A binder for this site must cover a band of hydrophobic side chains spread over several helices while accommodating the polar and charged groups at its edges. The target is an HTH LuxR-type domain-containing protein from Hyunsoonleella, and the binder is a three-helix minibinder of 65 residues.

Target sequence: MTAYKEIIRTINDLKKNGYSLSKKDIIMILKATKSITPHKDTVNSLIVFLSTLDSTYDIDNLTKREEQVLKLIGNGASSLDIAKKLELSTSTVETHRKNIRKKLKLVGKGKLIQFAILYNLKHPSEKKAKKQTGKK

Starting binder: QSEIEEIIALAAALILKYMESQGFSEEEQKEVLEKIVEILSKSLGKSKEEVKEKVEEFRKALDED

Modelled complex:
Amino acid sequence: MTAYKEIIRTINDLKKNGYSLSKKDIIMILKATKSITPHKDTVNSLIVFLSTLDSTYDIDNLTKREEQVLKLIGNGASSLDIAKKLELSTSTVETHRKNIRKKLKLVGKGKLIQFAILYNLKHPSEKKAKKQTGKK
Amino acid sequence: QSEIEEIIALAAALILKYMESQGFSEEEQKEVLEKIVEILSKSLGKSKEEVKEKVEEFRKALDED
Repeated sequence: MTAYKEIIRTINDLKKNGYSLSKKDIIMILKATKSITPHKDTVNSLIVFLSTLDSTYDIDNLTKREEQVLKLIGNGASSLDIAKKLELSTSTVETHRKNIRKKLKLVGKGKLIQFAILYNLKHPSEKKAKKQTGKK
Repeated sequence: QSEIEEIIALAAALILKYMESQGFSEEEQKEVLEKIVEILSKSLGKSKEEVKEKVEEFRKALDED
């Protein structure tokens, strides 16, 4: 019997007994997994993904320009790409990236990119139908 | 090590099950799955197909009675 099979069985037993796993419970499982793996950065990325999935945090605290920058980061744009698209210097783009990290409390390498990817997935109009699709 | 990799894939499956419970569309779930598969494929040194199969296997196992 392997460890992951025991974990699955325990989770399913809890569900049968009327317990449901909350977001916090899943984060705690991920943190425990981090303690036993050499792939700690990978598990941290998963924790960040989960932590931001239903976050409606202070996106409203971002300026319109910062929100534009965030969306472009989530589409894989570099600072140079963003600077060209928004007609800004790359220095200004880096300042926007810094301010976004500060306002959303995103600390660590790659955390801004991870958040931006999830943000775009939660708001898919940027990816597919952008602009006037006629929906209310 | 194989067991640790399975546990990480299980953790990824939990994220997708959470998305399902929160009403994310199938397309949104598929897109997140593909991103997670990319990340795990690189960090674990396995093909995207192997990782995706493993994550999907655990998603099914988490649905079992």

All structures here are computed, and each change in binding is a prediction rather than a measurement. Edits always refer to the binder, and each variant is built on and compared with the incumbent, the best design so far.

## Variant 1: I4T, Y18A, F58L

In helix 1, Ile4 touches target Thr37 and Pro38, while Tyr18 lies among target Lys23, Ile26, Leu50 and Leu53 and hydrogen-bonds to Asp54. Phe58, in helix 3, meets target Tyr4 and Ile8.

Shrinking all three is computed to be unfavorable, and the starting design stays. No reliable complex emerges. Lost hydrophobic surface is a plausible cause, though no edit is isolated.

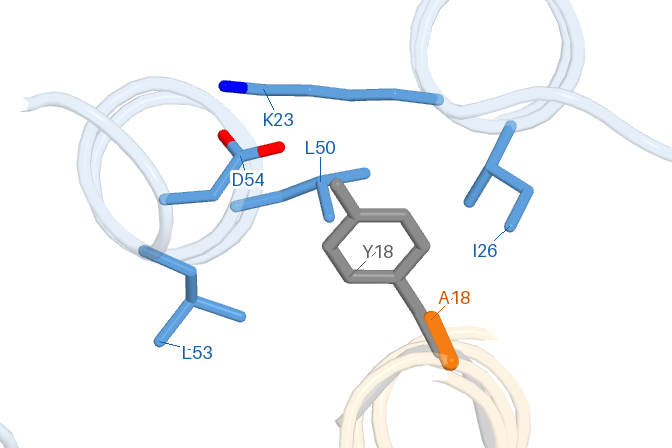
Y18A overlaid on the earlier pose near target Lys23, Ile26, Leu50, Leu53 and Asp54, with the old side chain gray, the new orange and target residues blue. Throughout, dashed lines are the polar contacts of just the one model drawn; a bond that most other predictions lack is treated as absent in the text.

## Variant 2: E28Q, I39L

Both positions are in helix 2, where Glu28 has no stable target contact and Ile39 grazes target Thr42.

The pair is computed to be favorable and is kept. Gln28 reaches target Tyr57, and Leu39 settles against Thr42, Ser45 and Leu46, although helix 1 loses some contacts. Leucine's branching may fit this patch better, but either edit could be responsible.

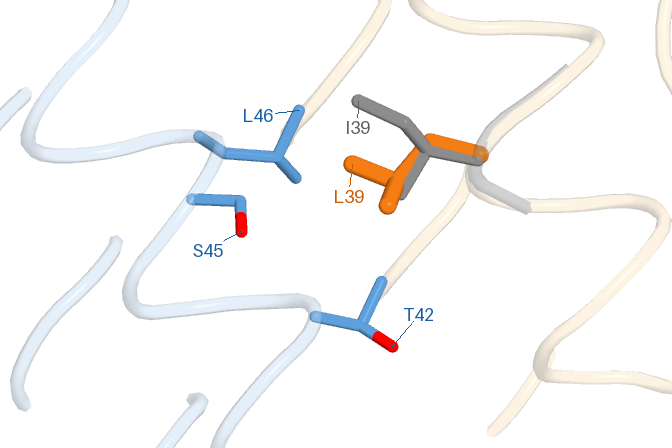
I39L beside target Thr42, Ser45 and Leu46, with the old binder overlaid on the new pose.

## Variant 3: F24Y

Phe24, in the loop after helix 1, rests against target Leu53 and Tyr57.

Adding a hydroxyl is computed to be favorable, giving a new incumbent. Tyr24 stays against target Tyr57 and hydrogen-bonds to Asp54. The gain probably comes from giving that carboxylate a donor while retaining the ring.

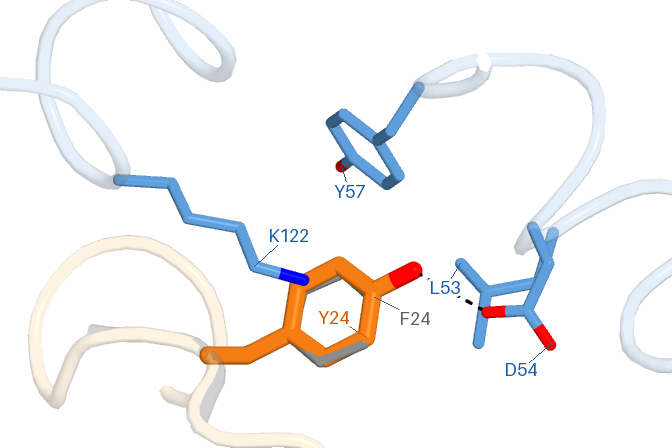
F24Y near target Leu53, Asp54, Tyr57 and Lys122, with the old binder overlaid on the new pose.

## Variant 4: A11G, Q28H, L62W, D63E

Ala11, Gln28 and Asp63 only brush target Leu30, Tyr57 and Lys15, respectively. Leu62, in helix 3, contacts target Ile8 and Ile11, and its backbone hydrogen-bonds to Lys15.

The set is computed to be strongly unfavorable and is dropped. Its placement is uncertain, so crowding by tryptophan is only a possibility.

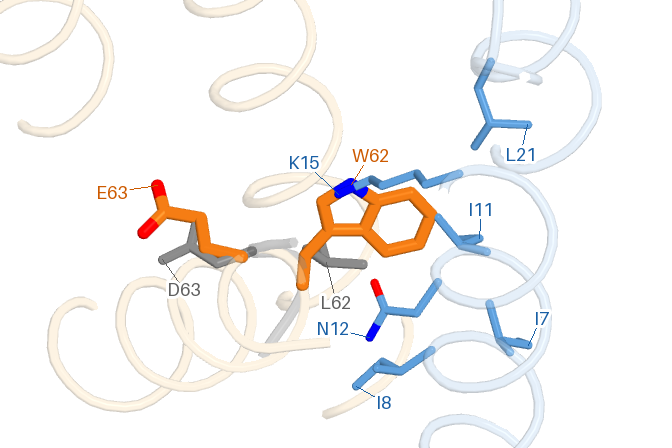
L62W and D63E overlaid on the earlier pose near target Ile8, Ile11, Asn12 and Lys15.

## Variant 5: L10V

Leu10, in helix 1, touches target Tyr4, Ile7 and Ile8.

The edit is computed to be about neutral, so the incumbent stands. Valine loses target Ile7, but the binder's own Ile7 picks up that contact, which may compensate.

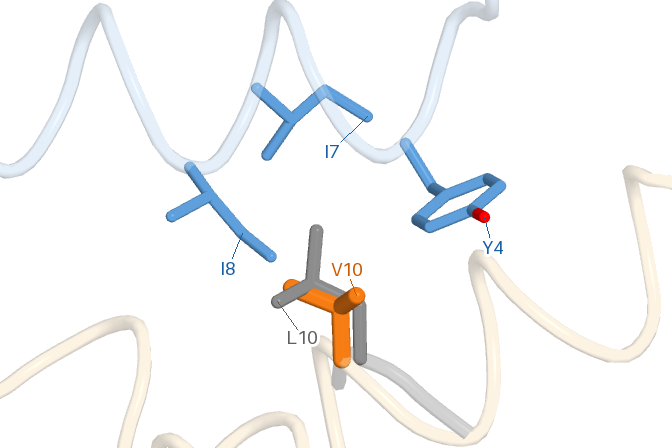
L10V beside target Tyr4, Ile7 and Ile8.

## Variant 6: Y24F, Q28E, E57R

Tyr24 hydrogen-bonds to target Asp54 and touches Tyr57, which Gln28 also skims. Glu57, in helix 3, has no lasting target contact.

This combination is computed to be very unfavorable and is discarded, with no dependable binding arrangement. It removes a useful hydroxyl, but the starting design docks with Phe24 and Glu28, so the charge reversal at 57 may also contribute.

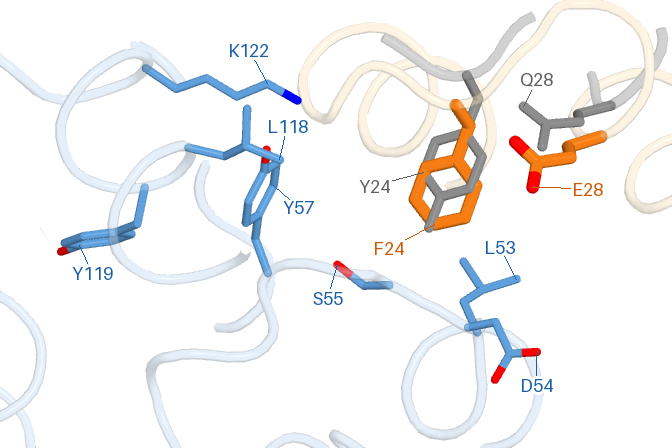
Y24F and Q28E near target Leu53, Asp54, Tyr57 and Lys122.

## Variant 7: E3M, L14A, Q22D, S43Y

Glu3 touches target Thr2 and hydrogen-bonds to the Ala3 backbone. Leu14 meets target Ile11 and Ile29, Gln22 has no regular partner, and Ser43 hydrogen-bonds to target Thr42.

Together the edits are computed to be strongly unfavorable, and none is kept. Without a trustworthy complex, a cavity at 14 and excess bulk at 43 remain guesses.

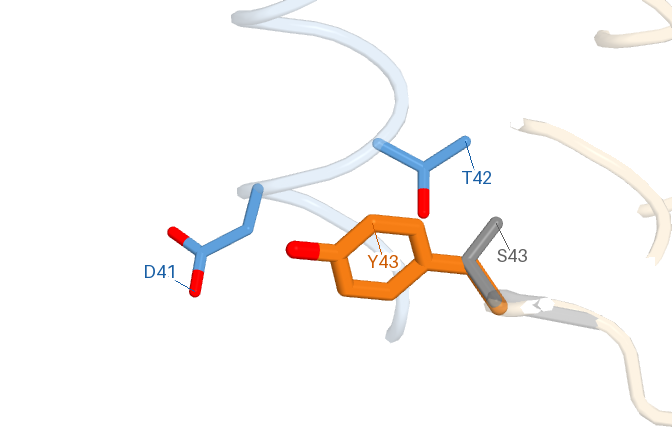
S43Y overlaid on the earlier pose near target Asp41 and Thr42.

## Variant 8: L10V, A11G, K35Y, L44F

Leu10 contacts target Tyr4, Ile7 and Ile8, and Ala11 grazes Leu30. In helix 2, Lys35 makes no steady contact, while Leu44 touches target His39.

The result is computed to be favorable, and all four edits carry forward. Tyr35 lies against target Phe49 and Ile117 and hydrogen-bonds to Gln114. Val10, Gly11 and Phe44 gain no partners, while Tyr24 trades target Tyr57 for a hydrogen bond to the Leu53 backbone. Tyr35 is the likeliest contributor, though it is not isolated here.

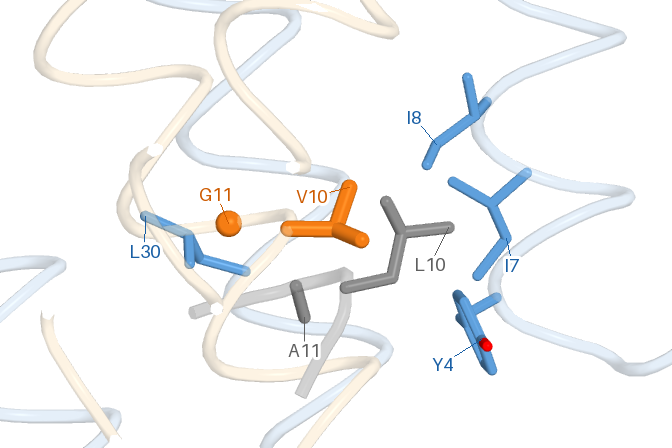
L10V and A11G near target Tyr4, Ile7, Ile8 and Leu30.

## Variant 9: E6N, Q29I

Glu6, in helix 1, touches target Tyr4, while Gln29, in helix 2, has no consistent partner.

Binding is computed to be essentially unchanged, and the incumbent remains. Asn6 keeps the same contact and Ile29 finds none, suggesting tolerant positions, although Tyr24 loses some hydrogen bonding.

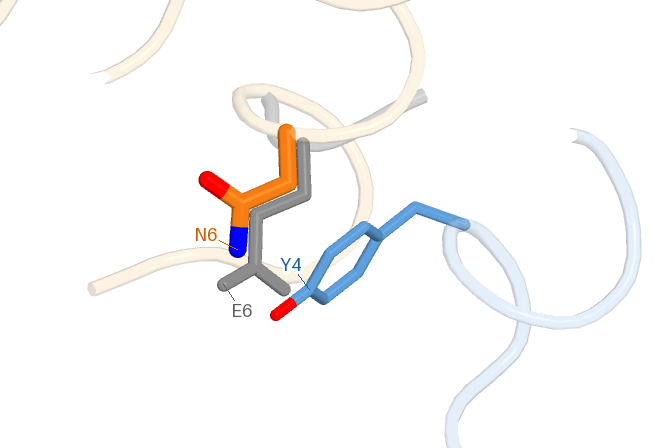
E6N beside target Tyr4.

## Variant 10: E6N, A12G, E31M

Glu6 rests on target Tyr4, Ala12 has no stable contact, and Glu31, in helix 2, just reaches target Leu121.

The trio is computed to be favorable and becomes the incumbent. Met31 contacts target Asn120 and Leu121, Gly12 skims Leu46, and Asn6 stays on Tyr4. Methionine plausibly suits a leucine neighbor better than a carboxylate does, though the credit cannot be separated. Binder Lys17 also comes near the like-charged target Lys15.

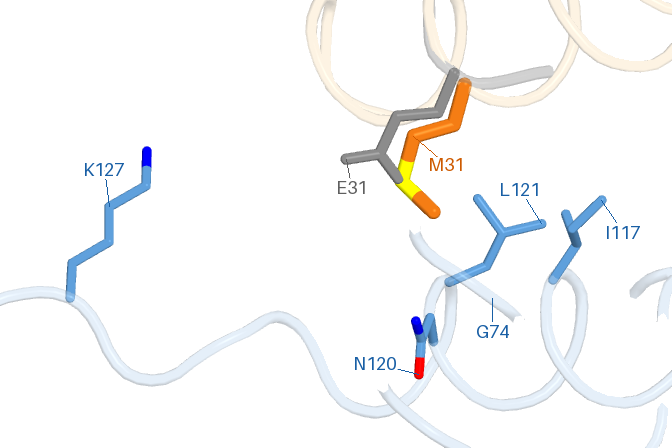
E31M near target Ile117, Asn120 and Leu121.

## Variant 11: V10Y, M31E, Y35K, F44M

Val10 meets target Tyr4 and Ile8, Met31 meets Asn120 and Leu121, and Phe44 meets His39. Tyr35 bridges target Phe49 and Ile117 and hydrogen-bonds to Gln114.

These edits are computed to be highly unfavorable and are rejected. No convincing complex forms. Restoring charges at 31 and 35 probably sacrifices packing, but earlier designs dock with both, so bulk at 10 is also suspect.

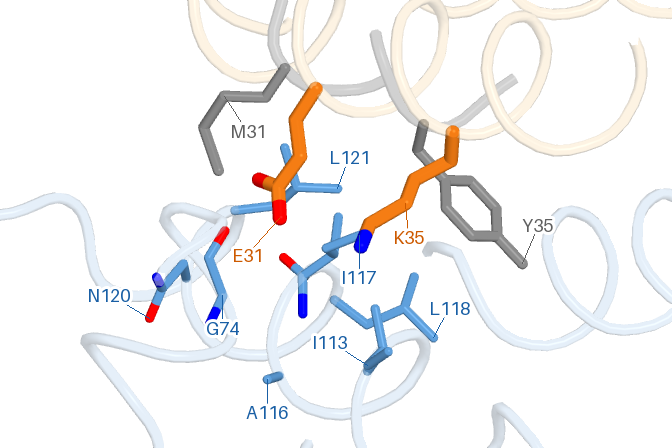
Y35K and M31E overlaid on the earlier pose near target Ile117, Asn120 and Leu121.

## Variant 12: E3F, L14I, K17Q, Y35R

Glu3 hydrogen-bonds to the backbone of target Ala3 and Tyr4. Leu14 touches target Ile11, Ile26 and Ile29, Lys17 sits near Lys15, and Tyr35 engages Phe49, Ile117 and Gln114.

The variant is computed to be strongly unfavorable and is set aside. Phe3 loses the hydrogen bonds, Ile14 loses target Ile29, and Arg35 retains only Ile117. These losses apparently outweigh any relief from removing the charge at 17.

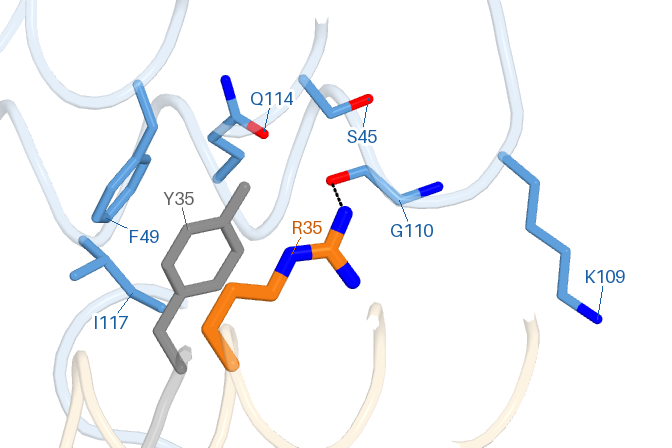
Y35R near target Phe49, Gln114 and Ile117.

## Variant 13: I7L, F58Y

Binder Ile7 contacts target Tyr4, Ile7 and Thr33, while Phe58 contacts target Tyr4 and Ile8.

The swaps are computed to be roughly neutral and are not adopted. Both replacements keep their partners, and the added hydroxyl finds no target hydrogen bond, which may explain why it brings no evident gain.

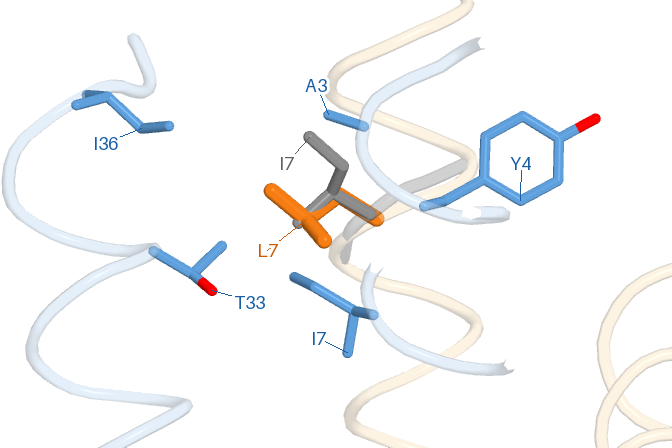
I7L near target Tyr4, Ile7 and Thr33.

## Variant 14: Y35M, F44Y

Tyr35 spans target Phe49, Ile117 and Gln114, and Phe44 leans on His39.

This pair is computed to be unfavorable, leaving the incumbent in place. Tyr44 still touches target His39, whereas Met35 holds only Phe49, pointing to position 35 as the likelier cause.

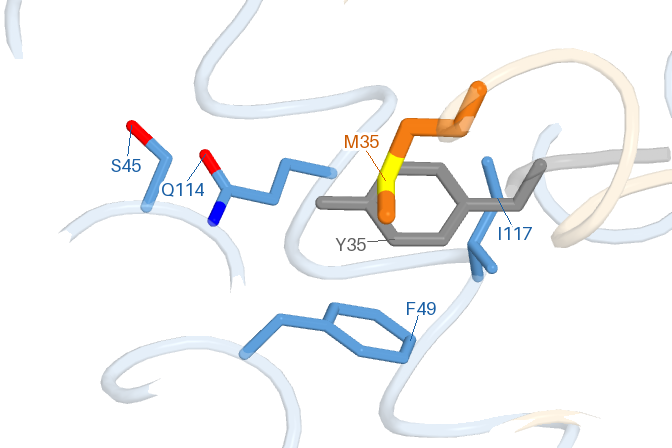
Y35M near target Phe49, Gln114 and Ile117.

## Variant 15: E27G, L39R, F44L, D65E

Glu27 has no steady partner, Leu39 covers target Thr42, Ser45 and Leu46, Phe44 touches His39, and the terminal Asp65 brushes Lys16.

The group is computed to be unfavorable and is dropped. Arg39 hydrogen-bonds to target Ser45 but gives up Thr42 and Leu46, probably a poor trade. Leu44 keeps target His39 and Glu65 meets Lys16 more fully. Gly27 remains without a partner and may destabilize helix 2.

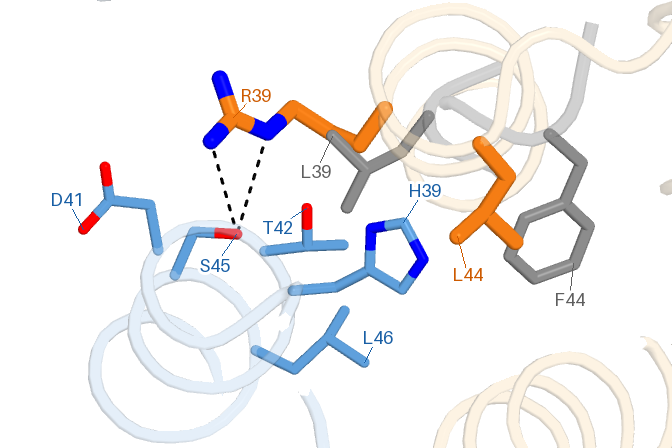
L39R and F44L near target His39, Thr42, Ser45 and Leu46.

## Variant 16: M19W, Y24W

Met19, in helix 1, touches target Leu53. Tyr24 hydrogen-bonds to that residue's backbone and to target Asp54 and Lys122.

The two tryptophans are computed to be very unfavorable, and neither is kept. Trp19 spreads over target Phe49, Leu50, Leu53, Leu118 and Leu121, but Trp24 loses the hydrogen bonds and helix 2 sheds contacts. The extra hydrophobic contact seems unable to repay that disruption.

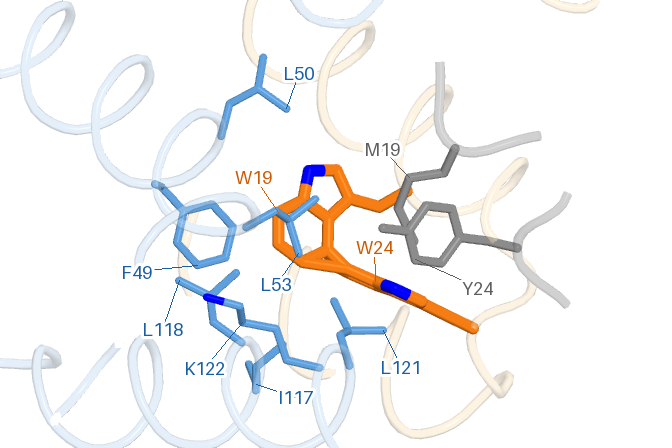
M19W and Y24W near target Phe49, Leu50, Leu53, Leu118, Leu121 and Lys122.

## Variant 17: Y35L

Tyr35 rests on target Phe49 and Ile117, hydrogen-bonding to Gln114.

Leucine is computed to be unfavorable, so tyrosine stays. Leu35 preserves both hydrophobic partners but loses the hydrogen bond, and Met31 loses target Asn120. This single edit suggests that the ring and hydroxyl supply something aliphatic packing cannot.

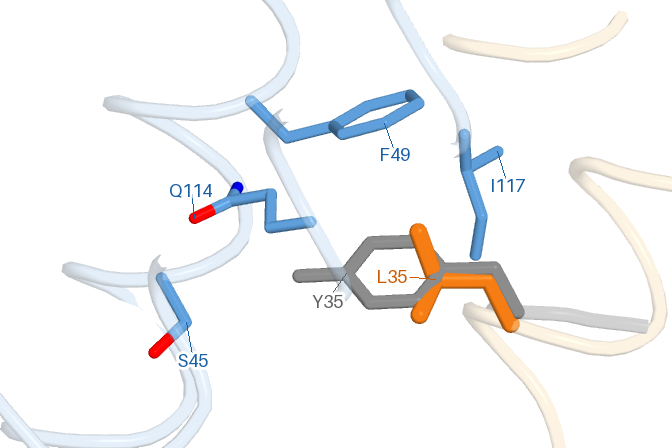
Y35L near target Phe49, Gln114 and Ile117.

## What the target wants

The best design is variant 10, which carries E6N, L10V, A11G, A12G, F24Y, E28Q, E31M, K35Y, I39L and L44F. Its modelled interface is confident, and its predicted binding is far better than that of the start.

Final binder: QSEIENIIAVGGALILKYMESQGYSEEQQKMVLEYIVELLSKSFGKSKEEVKEKVEEFRKALDED

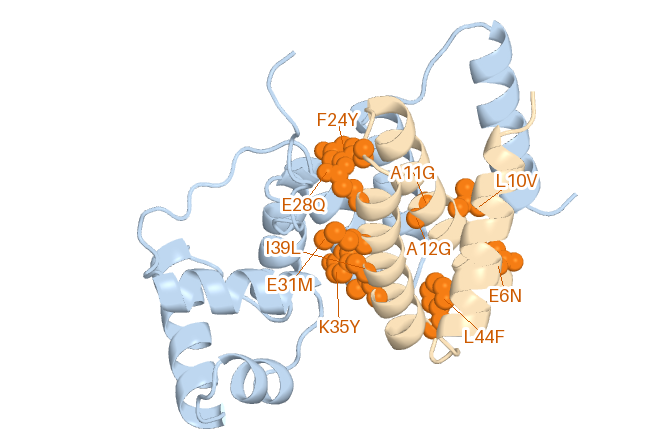
The final complex, with the target pale blue, the binder pale orange and side chains changed from the start as orange spheres.

The predictions favor a hydrophobic face edged by tyrosines. Binder positions 7, 10, 14, 58 and 62 cover the patch around target Tyr4, Ile7, Ile8 and Ile11, with conservative swaps tolerated at 7, 10 and 58. Ile15 and Tyr18 extend the face toward target Leu50, and Tyr18 also bonds to Asp54. Single edits support tyrosine at 24, beside target Asp54, and at 35, between Phe49, Ile117 and Gln114. Grouped edits suggest leucine at 39 against target Leu46 and methionine at 31 against Leu121.

On the less certain evidence of combined edits, the predictions disfavor charges at 31, 35 and 39, alanine at 14 or 18, and oversized rings at 10, 43 and 62 or at 19 and 24 together. Added bulk should not come at the cost of the hydrogen bonds at the rim.